# Fitting a minibinder to a Glomeraceae BTB/POZ protein

A surface that mixes oily and charged groups asks two things of a binder: cover the hydrocarbon, and leave the polar atoms with either water or a suitable partner. The target here, a BTB/POZ protein from Glomeraceae (possibly a single domain of it), offers such a mixture. Isoleucines, a leucine and a tyrosine lie among arginines, a glutamate and the backbone of short loops.

Target sequence: MVTQLLQKLSQNYTELLENQEYCDVTINVGEDPNTKIFRAHKNILCCRSPYLRRALSSNDLAHIEVPNISQEIFHIILR

Starting binder, 87 residues: SLSEAEKEAIAAALLRRLKKASKAFKAKVKKLKKKGKKLSPEQLERIEDMKKLEKMIKKVARKDVDTGMFLVDNFEYMAAEFILANQ

The binder meets this site mainly with its second and third helices. All structures and outcomes described here are computed, with binding judged from models of the complex and not from experiment. Each round mutates the working design, the best so far, and is compared with it.

## Round 1: Leu84 and Gln87

The round changes leucine 84 to lysine and glutamine 87 to histidine. Both lie near the binder's C-terminus, and neither has a steady contact with the target.

The pair is predicted to impair binding and is dropped. The new side chains make no lasting contact either, so the interface offers no explanation.

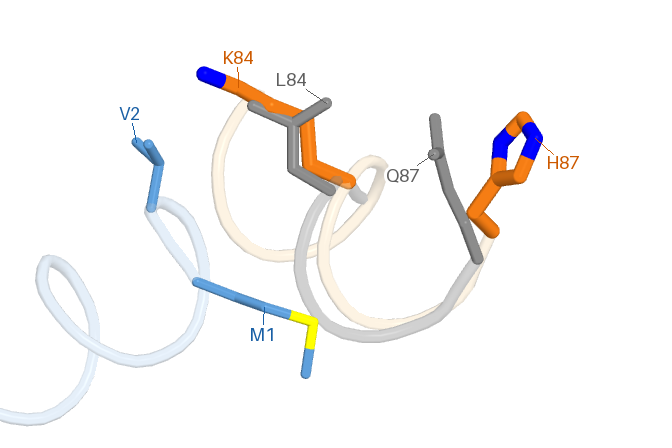
Leucine 84 to lysine and glutamine 87 to histidine near target Met1 and Val2, with old side chains gray, new ones orange and target residues blue. Only one of the repeated predictions is pictured each time, with dashes for its possible hydrogen bonds; the text goes by what most predictions agree on, which may be fewer bonds.

## Round 2: Asp66 and Leu84

Two mutations go into helix 3: aspartate 66 to valine and leucine 84 to phenylalanine. Asp66 rests against target Tyr51, while Leu84 has no regular partner.

Together they are expected to hurt, and neither is kept. Val66 still meets Tyr51 and Phe84 reaches target Leu6, but binder Phe70 loses touch with Tyr51. That loss may outweigh the added contacts, though the blame cannot be divided between the mutations.

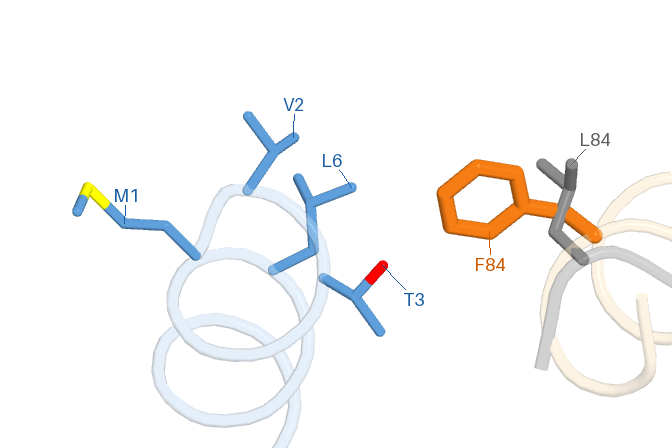
Leucine 84 to phenylalanine, with target Met1, Val2, Thr3 and Leu6.

## Round 3: Asp66 and Thr67

Aspartate 66 goes to tryptophan and threonine 67 to phenylalanine. Next to Asp66 and its Tyr51 contact, Thr67 hydrogen-bonds to the backbone of target Pro67 and leans on target Ile69.

This is predicted to weaken binding severely, and the working design stands. The binder can no longer be placed reliably on the target. Two large rings replacing small polar groups may crowd the start of helix 3.

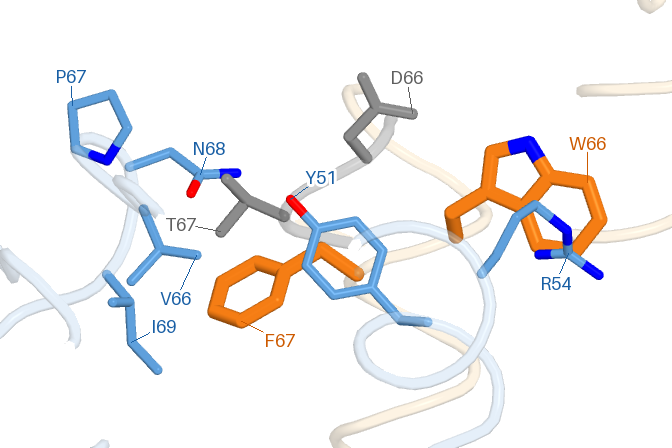
Aspartate 66 to tryptophan and threonine 67 to phenylalanine, with target Tyr51, Arg54 and Val66 through Ile69.

## Round 4: Tyr77

The mutation is tyrosine 77 to glutamate, at a helix 3 position that lies against target Arg48.

It is predicted to be very harmful and is discarded. Despite its opposite charge, Glu77 only grazes the arginine. Binder Asp73 also loses its packing against target Ser49 and Pro50, and binder Arg46 its hydrogen bond to the target's Arg79 backbone. A ring probably gives Arg48 a broad resting surface that a carboxylate cannot supply.

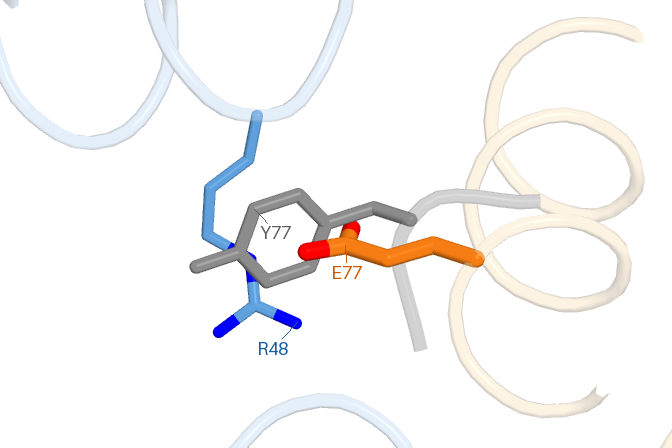
Tyrosine 77 to glutamate, beside target Arg48.

## Round 5: Arg46 and Asn74

This round pairs arginine 46 to lysine with asparagine 74 to tyrosine. Arg46, in helix 2, hydrogen-bonds to the backbone of target Ile76 and Arg79, close to the latter's positive charge. Asn74, in helix 3, touches target Ile77.

The combination is predicted to be harmless but brings no gain, so it is left behind. Lys46 makes no steady contact, whereas Tyr74 spreads over target Leu45, Arg48, Ser49 and Ile77 and bonds to the Leu45 backbone. A loss at one position may cancel a gain at the other.

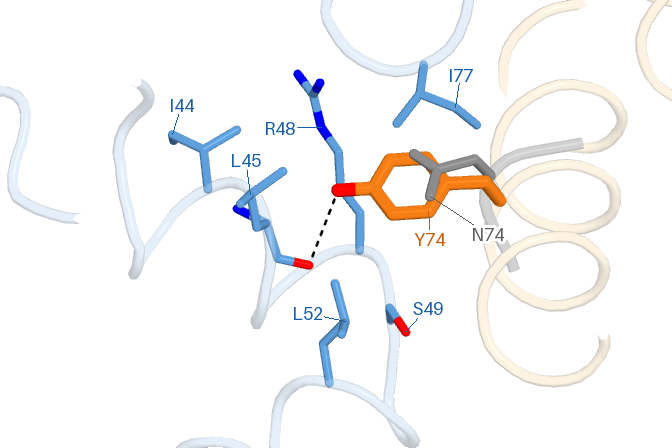
Asparagine 74 to tyrosine, with target Ile44, Leu45, Arg48, Ser49, Leu52 and Ile77.

## Round 6: Asn74

Here the only mutation is asparagine 74 to glutamate, again replacing the side chain that touches target Ile77.

Predicted binding stays about level, and Asn74 remains. Glu74 keeps the Ile77 contact and forms a salt bridge with target Arg48. Charged groups must shed water to pair, a cost that may consume what the bridge provides.

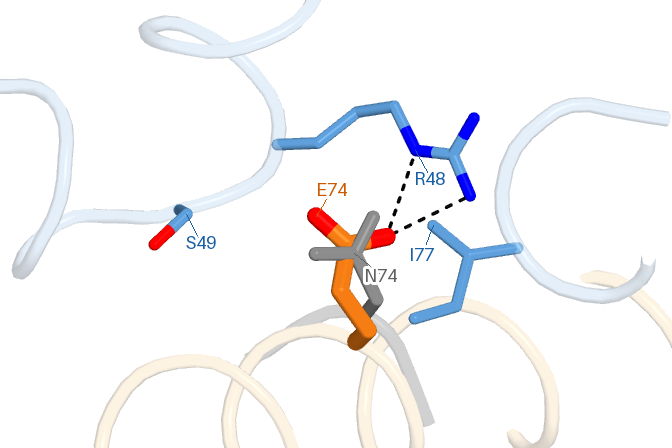
Asparagine 74 to glutamate, with target Arg48, Ser49 and Ile77.

## Round 7: Glu45 and Tyr77

The mutations are glutamate 45 to glutamine and tyrosine 77 to valine. Glu45, in helix 2, forms a salt bridge with target Arg79, and Tyr77 covers target Arg48.

The pair is predicted to weaken binding and is not adopted. Gln45 merely brushes Arg79. Val77 still touches Arg48, which gains a salt bridge to binder Glu81. Removing the charge or the ring could each be responsible.

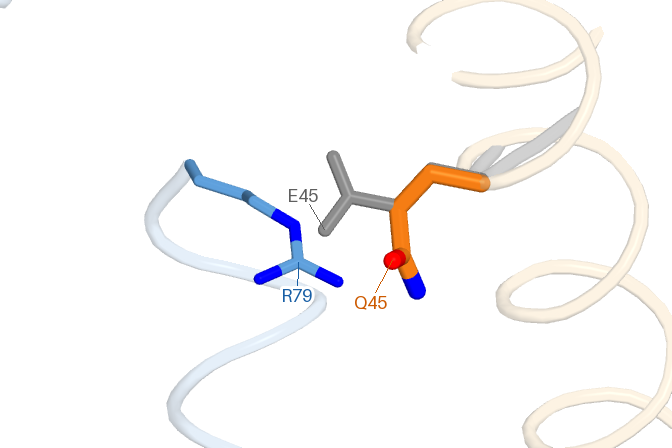
Glutamate 45 to glutamine, beside target Arg79.

## Round 8: Asp66

Aspartate 66 to leucine places a hydrocarbon side chain where the carboxylate meets target Tyr51.

This is expected to hurt badly, so Asp66 stays. Leu66 also sits against Tyr51, and the contacts do not explain the drop. Aspartate often stabilizes the first turn of a helix, which may be its role here.

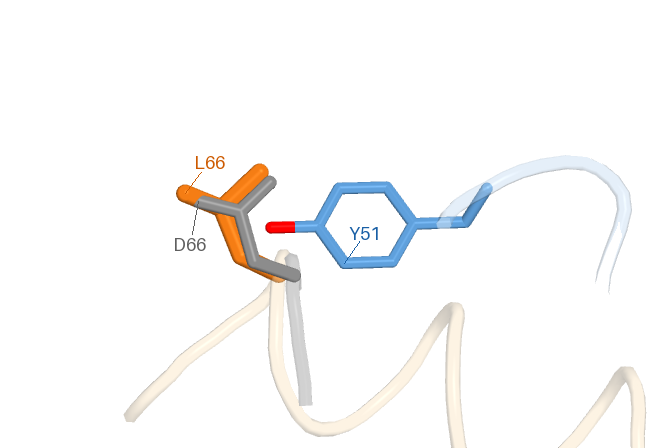
Aspartate 66 to leucine, beside target Tyr51.

## Round 9: Lys63

At the end of helix 2, the mutation is lysine 63 to phenylalanine. The lysine has no consistent contact with the target.

The change is predicted to be neutral and is not carried forward. Phe63 and binder Asp64 both settle against target Asn68, but a ring on a polar loop residue probably buries little useful surface.

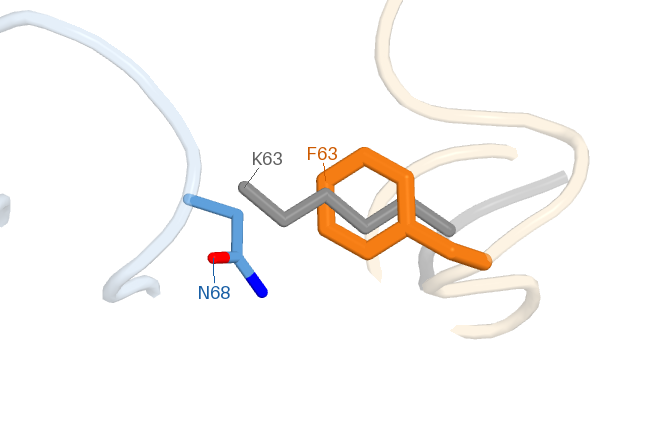
Lysine 63 to phenylalanine, beside target Asn68.

## Round 10: Asp66

Aspartate 66 to tryptophan now appears alone, at the same contact with target Tyr51.

It is predicted to impair binding sharply and is rejected. Trp66 retains that contact, and binder Leu53 even gains one with target Ile77. Thus tryptophan is damaging without the Phe67 of round 3. With valine and leucine also faring poorly, the position seems to need aspartate's charge or polarity more than extra surface.

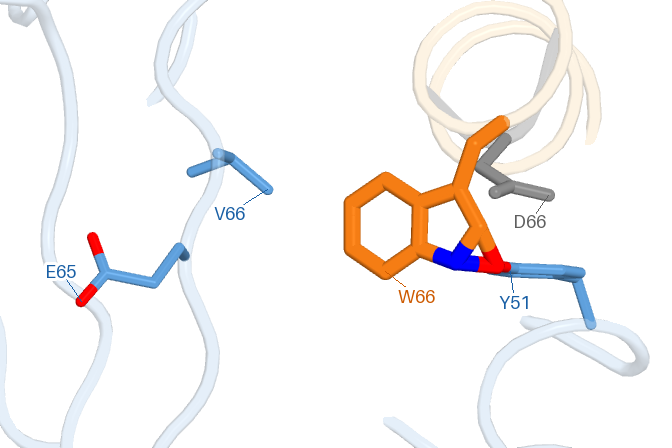
Aspartate 66 to tryptophan, with target Tyr51, Glu65 and Val66.

## Round 11: Asp73 and Tyr77

Helix 3 receives aspartate 73 to glutamine and tyrosine 77 to asparagine. Asp73 nestles against target Ser49 and Pro50, hydrogen-bonding to Ser49 and the Tyr51 backbone. Tyr77 lies on target Arg48.

These mutations are predicted to be highly harmful, and both are abandoned. No trustworthy bound arrangement emerges. A longer, neutral glutamine may fit the hydrogen-bonding site poorly, but the ring at 77 disappears too, so Asp73's share is unknown.

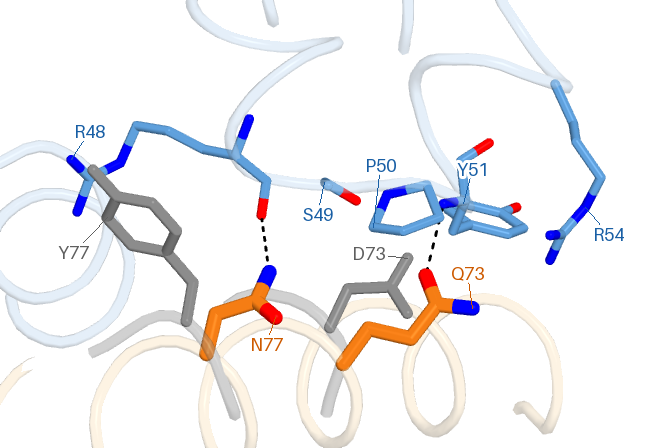
Aspartate 73 to glutamine and tyrosine 77 to asparagine, with target Arg48 through Tyr51 and Arg54.

## Round 12: Met78

The round changes methionine 78 to leucine. This helix 3 residue only skims target Ile76 and Ile77.

The swap is expected to hurt, and methionine is retained. Leu78 has faint contacts with those isoleucines and with target Arg48 and Arg79, while binder Arg46 loses its bond to the Arg79 backbone. The branched side chain may disturb how the two binder helices sit together.

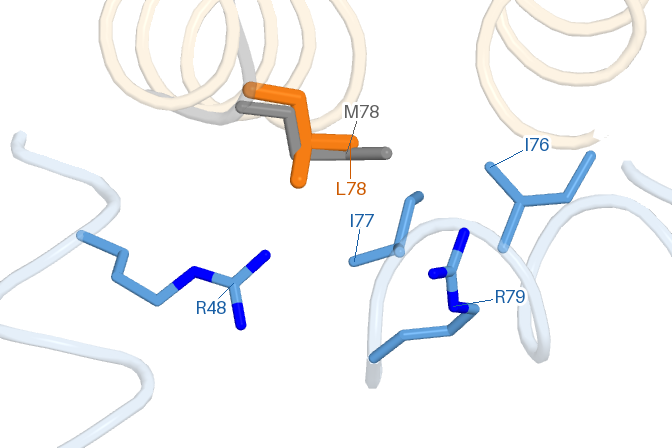
Methionine 78 to leucine, with target Arg48, Ile76, Ile77 and Arg79.

## Round 13: Phe70 and Tyr77

The mutations are phenylalanine 70 to leucine and tyrosine 77 to phenylalanine, both in helix 3. Phe70 fills a hydrophobic patch of target Tyr51, Leu52, Phe74 and Ile77, while Tyr77 meets target Arg48.

The pair is predicted to improve binding and enters the working design. Leu70 touches only Tyr51 and Leu52, but binder Leu53 and Met78 now close onto target Ile77. Phe77 keeps a ring on Arg48. The smaller leucine may let its neighbors settle closer, although neither mutation can be credited alone.

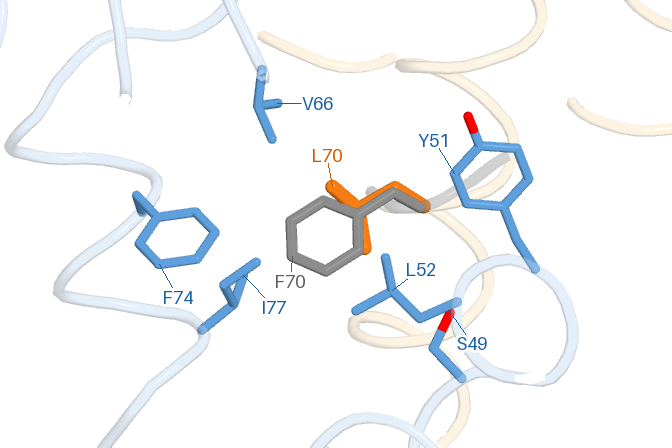
Phenylalanine 70 to leucine, with target Ser49, Tyr51, Leu52, Val66, Phe74 and Ile77.

## Round 14: Asp49

In helix 2, aspartate 49 goes to valine. Asp49 lies against target Ile76 and forms a salt bridge with target Arg79.

The mutation is predicted to weaken binding greatly and is set aside. Val49 keeps the Ile76 contact but cannot pair with the arginine. Binder Glu45 loses its packing on Arg79, Arg46 its bond to that residue's backbone, and Lys52 its contact with Ile76. The carboxylate likely helps organize this whole stretch.

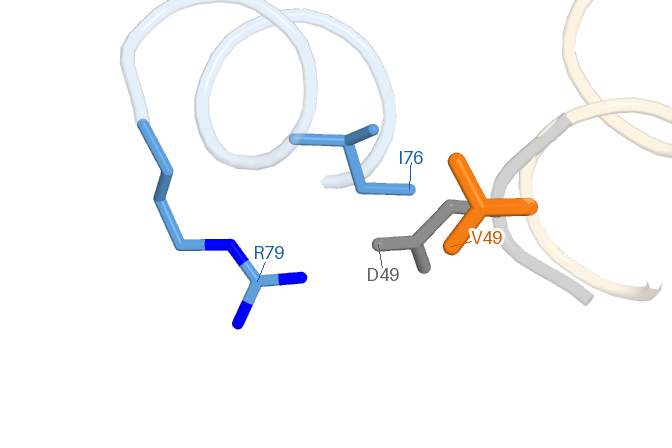
Aspartate 49 to valine, with target Ile76 and Arg79.

## Round 15: Glu45 and Met56

Helix 2 takes glutamate 45 to leucine and methionine 56 to isoleucine. Glu45 pairs with target Arg79, and Met56 rests on target Ile73.

Binding is predicted to be essentially unchanged, so the working design stays as it is. Both new residues touch the same partners, although the salt bridge is gone and binder Leu53 and Met78 slip off target Ile77. The charge at 45 appears dispensable, at least in this combination.

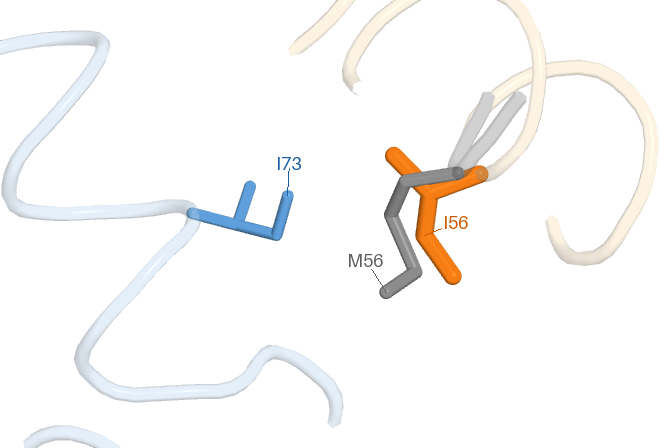
Methionine 56 to isoleucine, beside target Ile73.

## Round 16: Thr67

The mutation is threonine 67 to glutamate, early in helix 3. In the current working design, Thr67 touches only target Ile69.

This is predicted to strengthen binding and is kept. Glu67 lies along target Val66, Asn68 and Ile69, hydrogen-bonding to the Asn68 side chain and the backbone of Asn68 and Ile69. Binder Val60 gains contact with Asn68, while Asp64 loses its bond there and Leu53 and Met78 leave target Ile77. The longer side chain probably lets a carboxylate reach backbone NH groups that threonine leaves unpaired.

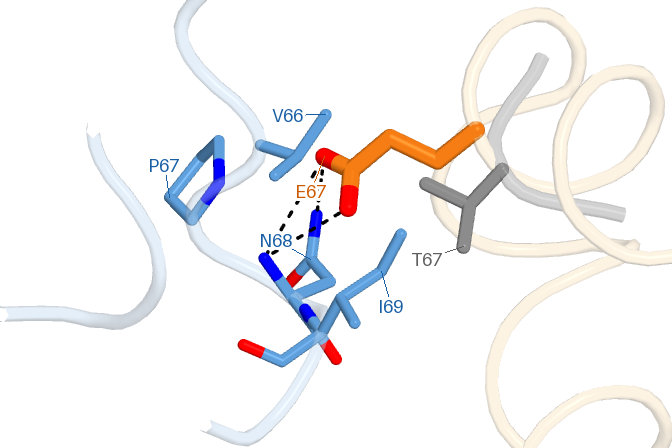
Threonine 67 to glutamate, with target Val66, Pro67, Asn68 and Ile69.

## The resulting design

The best design overall carries threonine 67 to glutamate, phenylalanine 70 to leucine and tyrosine 77 to phenylalanine. It is predicted to bind far better than the starting binder, with a confidently modelled interface.

Its sequence: SLSEAEKEAIAAALLRRLKKASKAFKAKVKKLKKKGKKLSPEQLERIEDMKKLEKMIKKVARKDVDEGMLLVDNFEFMAAEFILANQ

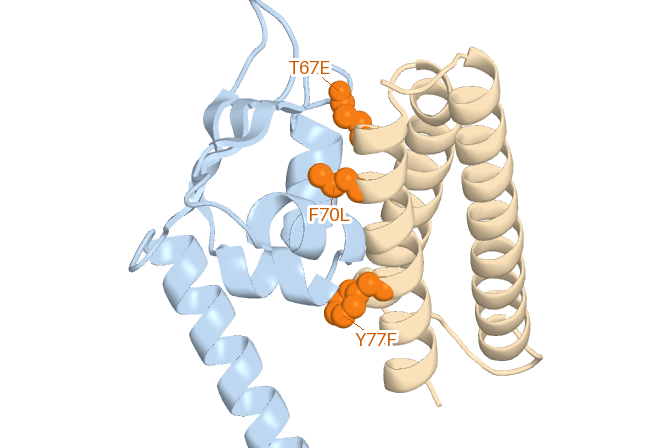
The whole final complex, with the target pale blue, the binder pale orange and side chains that differ from the start as orange spheres.

## What this target wants

The predictions favor hydrophobic packing framed by well-placed carboxylates. On binder helix 3, Met69 and Leu70 cover target Tyr51, Leu70 also meets Leu52, and Leu71 meets Ile69. Binder position 77 does best with an aromatic ring against target Arg48. On helix 2, Met56 covers target Ile73, Lys52 pairs with Glu72, and Arg46 bonds to the Arg79 backbone.

Among the binder's acidic residues, the models favor Glu67 for the target's Asn68–Ile69 loop, Asp66 beside Tyr51 and Asp49 beside Ile76. Asp49's salt bridge to Arg79 is absent from the final model, so its value may extend beyond that pairing. Asp73 holds the target's Ser49–Tyr51 segment, though it is never mutated alone.

The changes to avoid, by these predictions, are hydrophobic replacements at binder positions 49 and 66, loss of the ring at 77, and leucine at 78. Extra contacts from positions 63 and 74 bring no predicted gain, even when one is a salt bridge.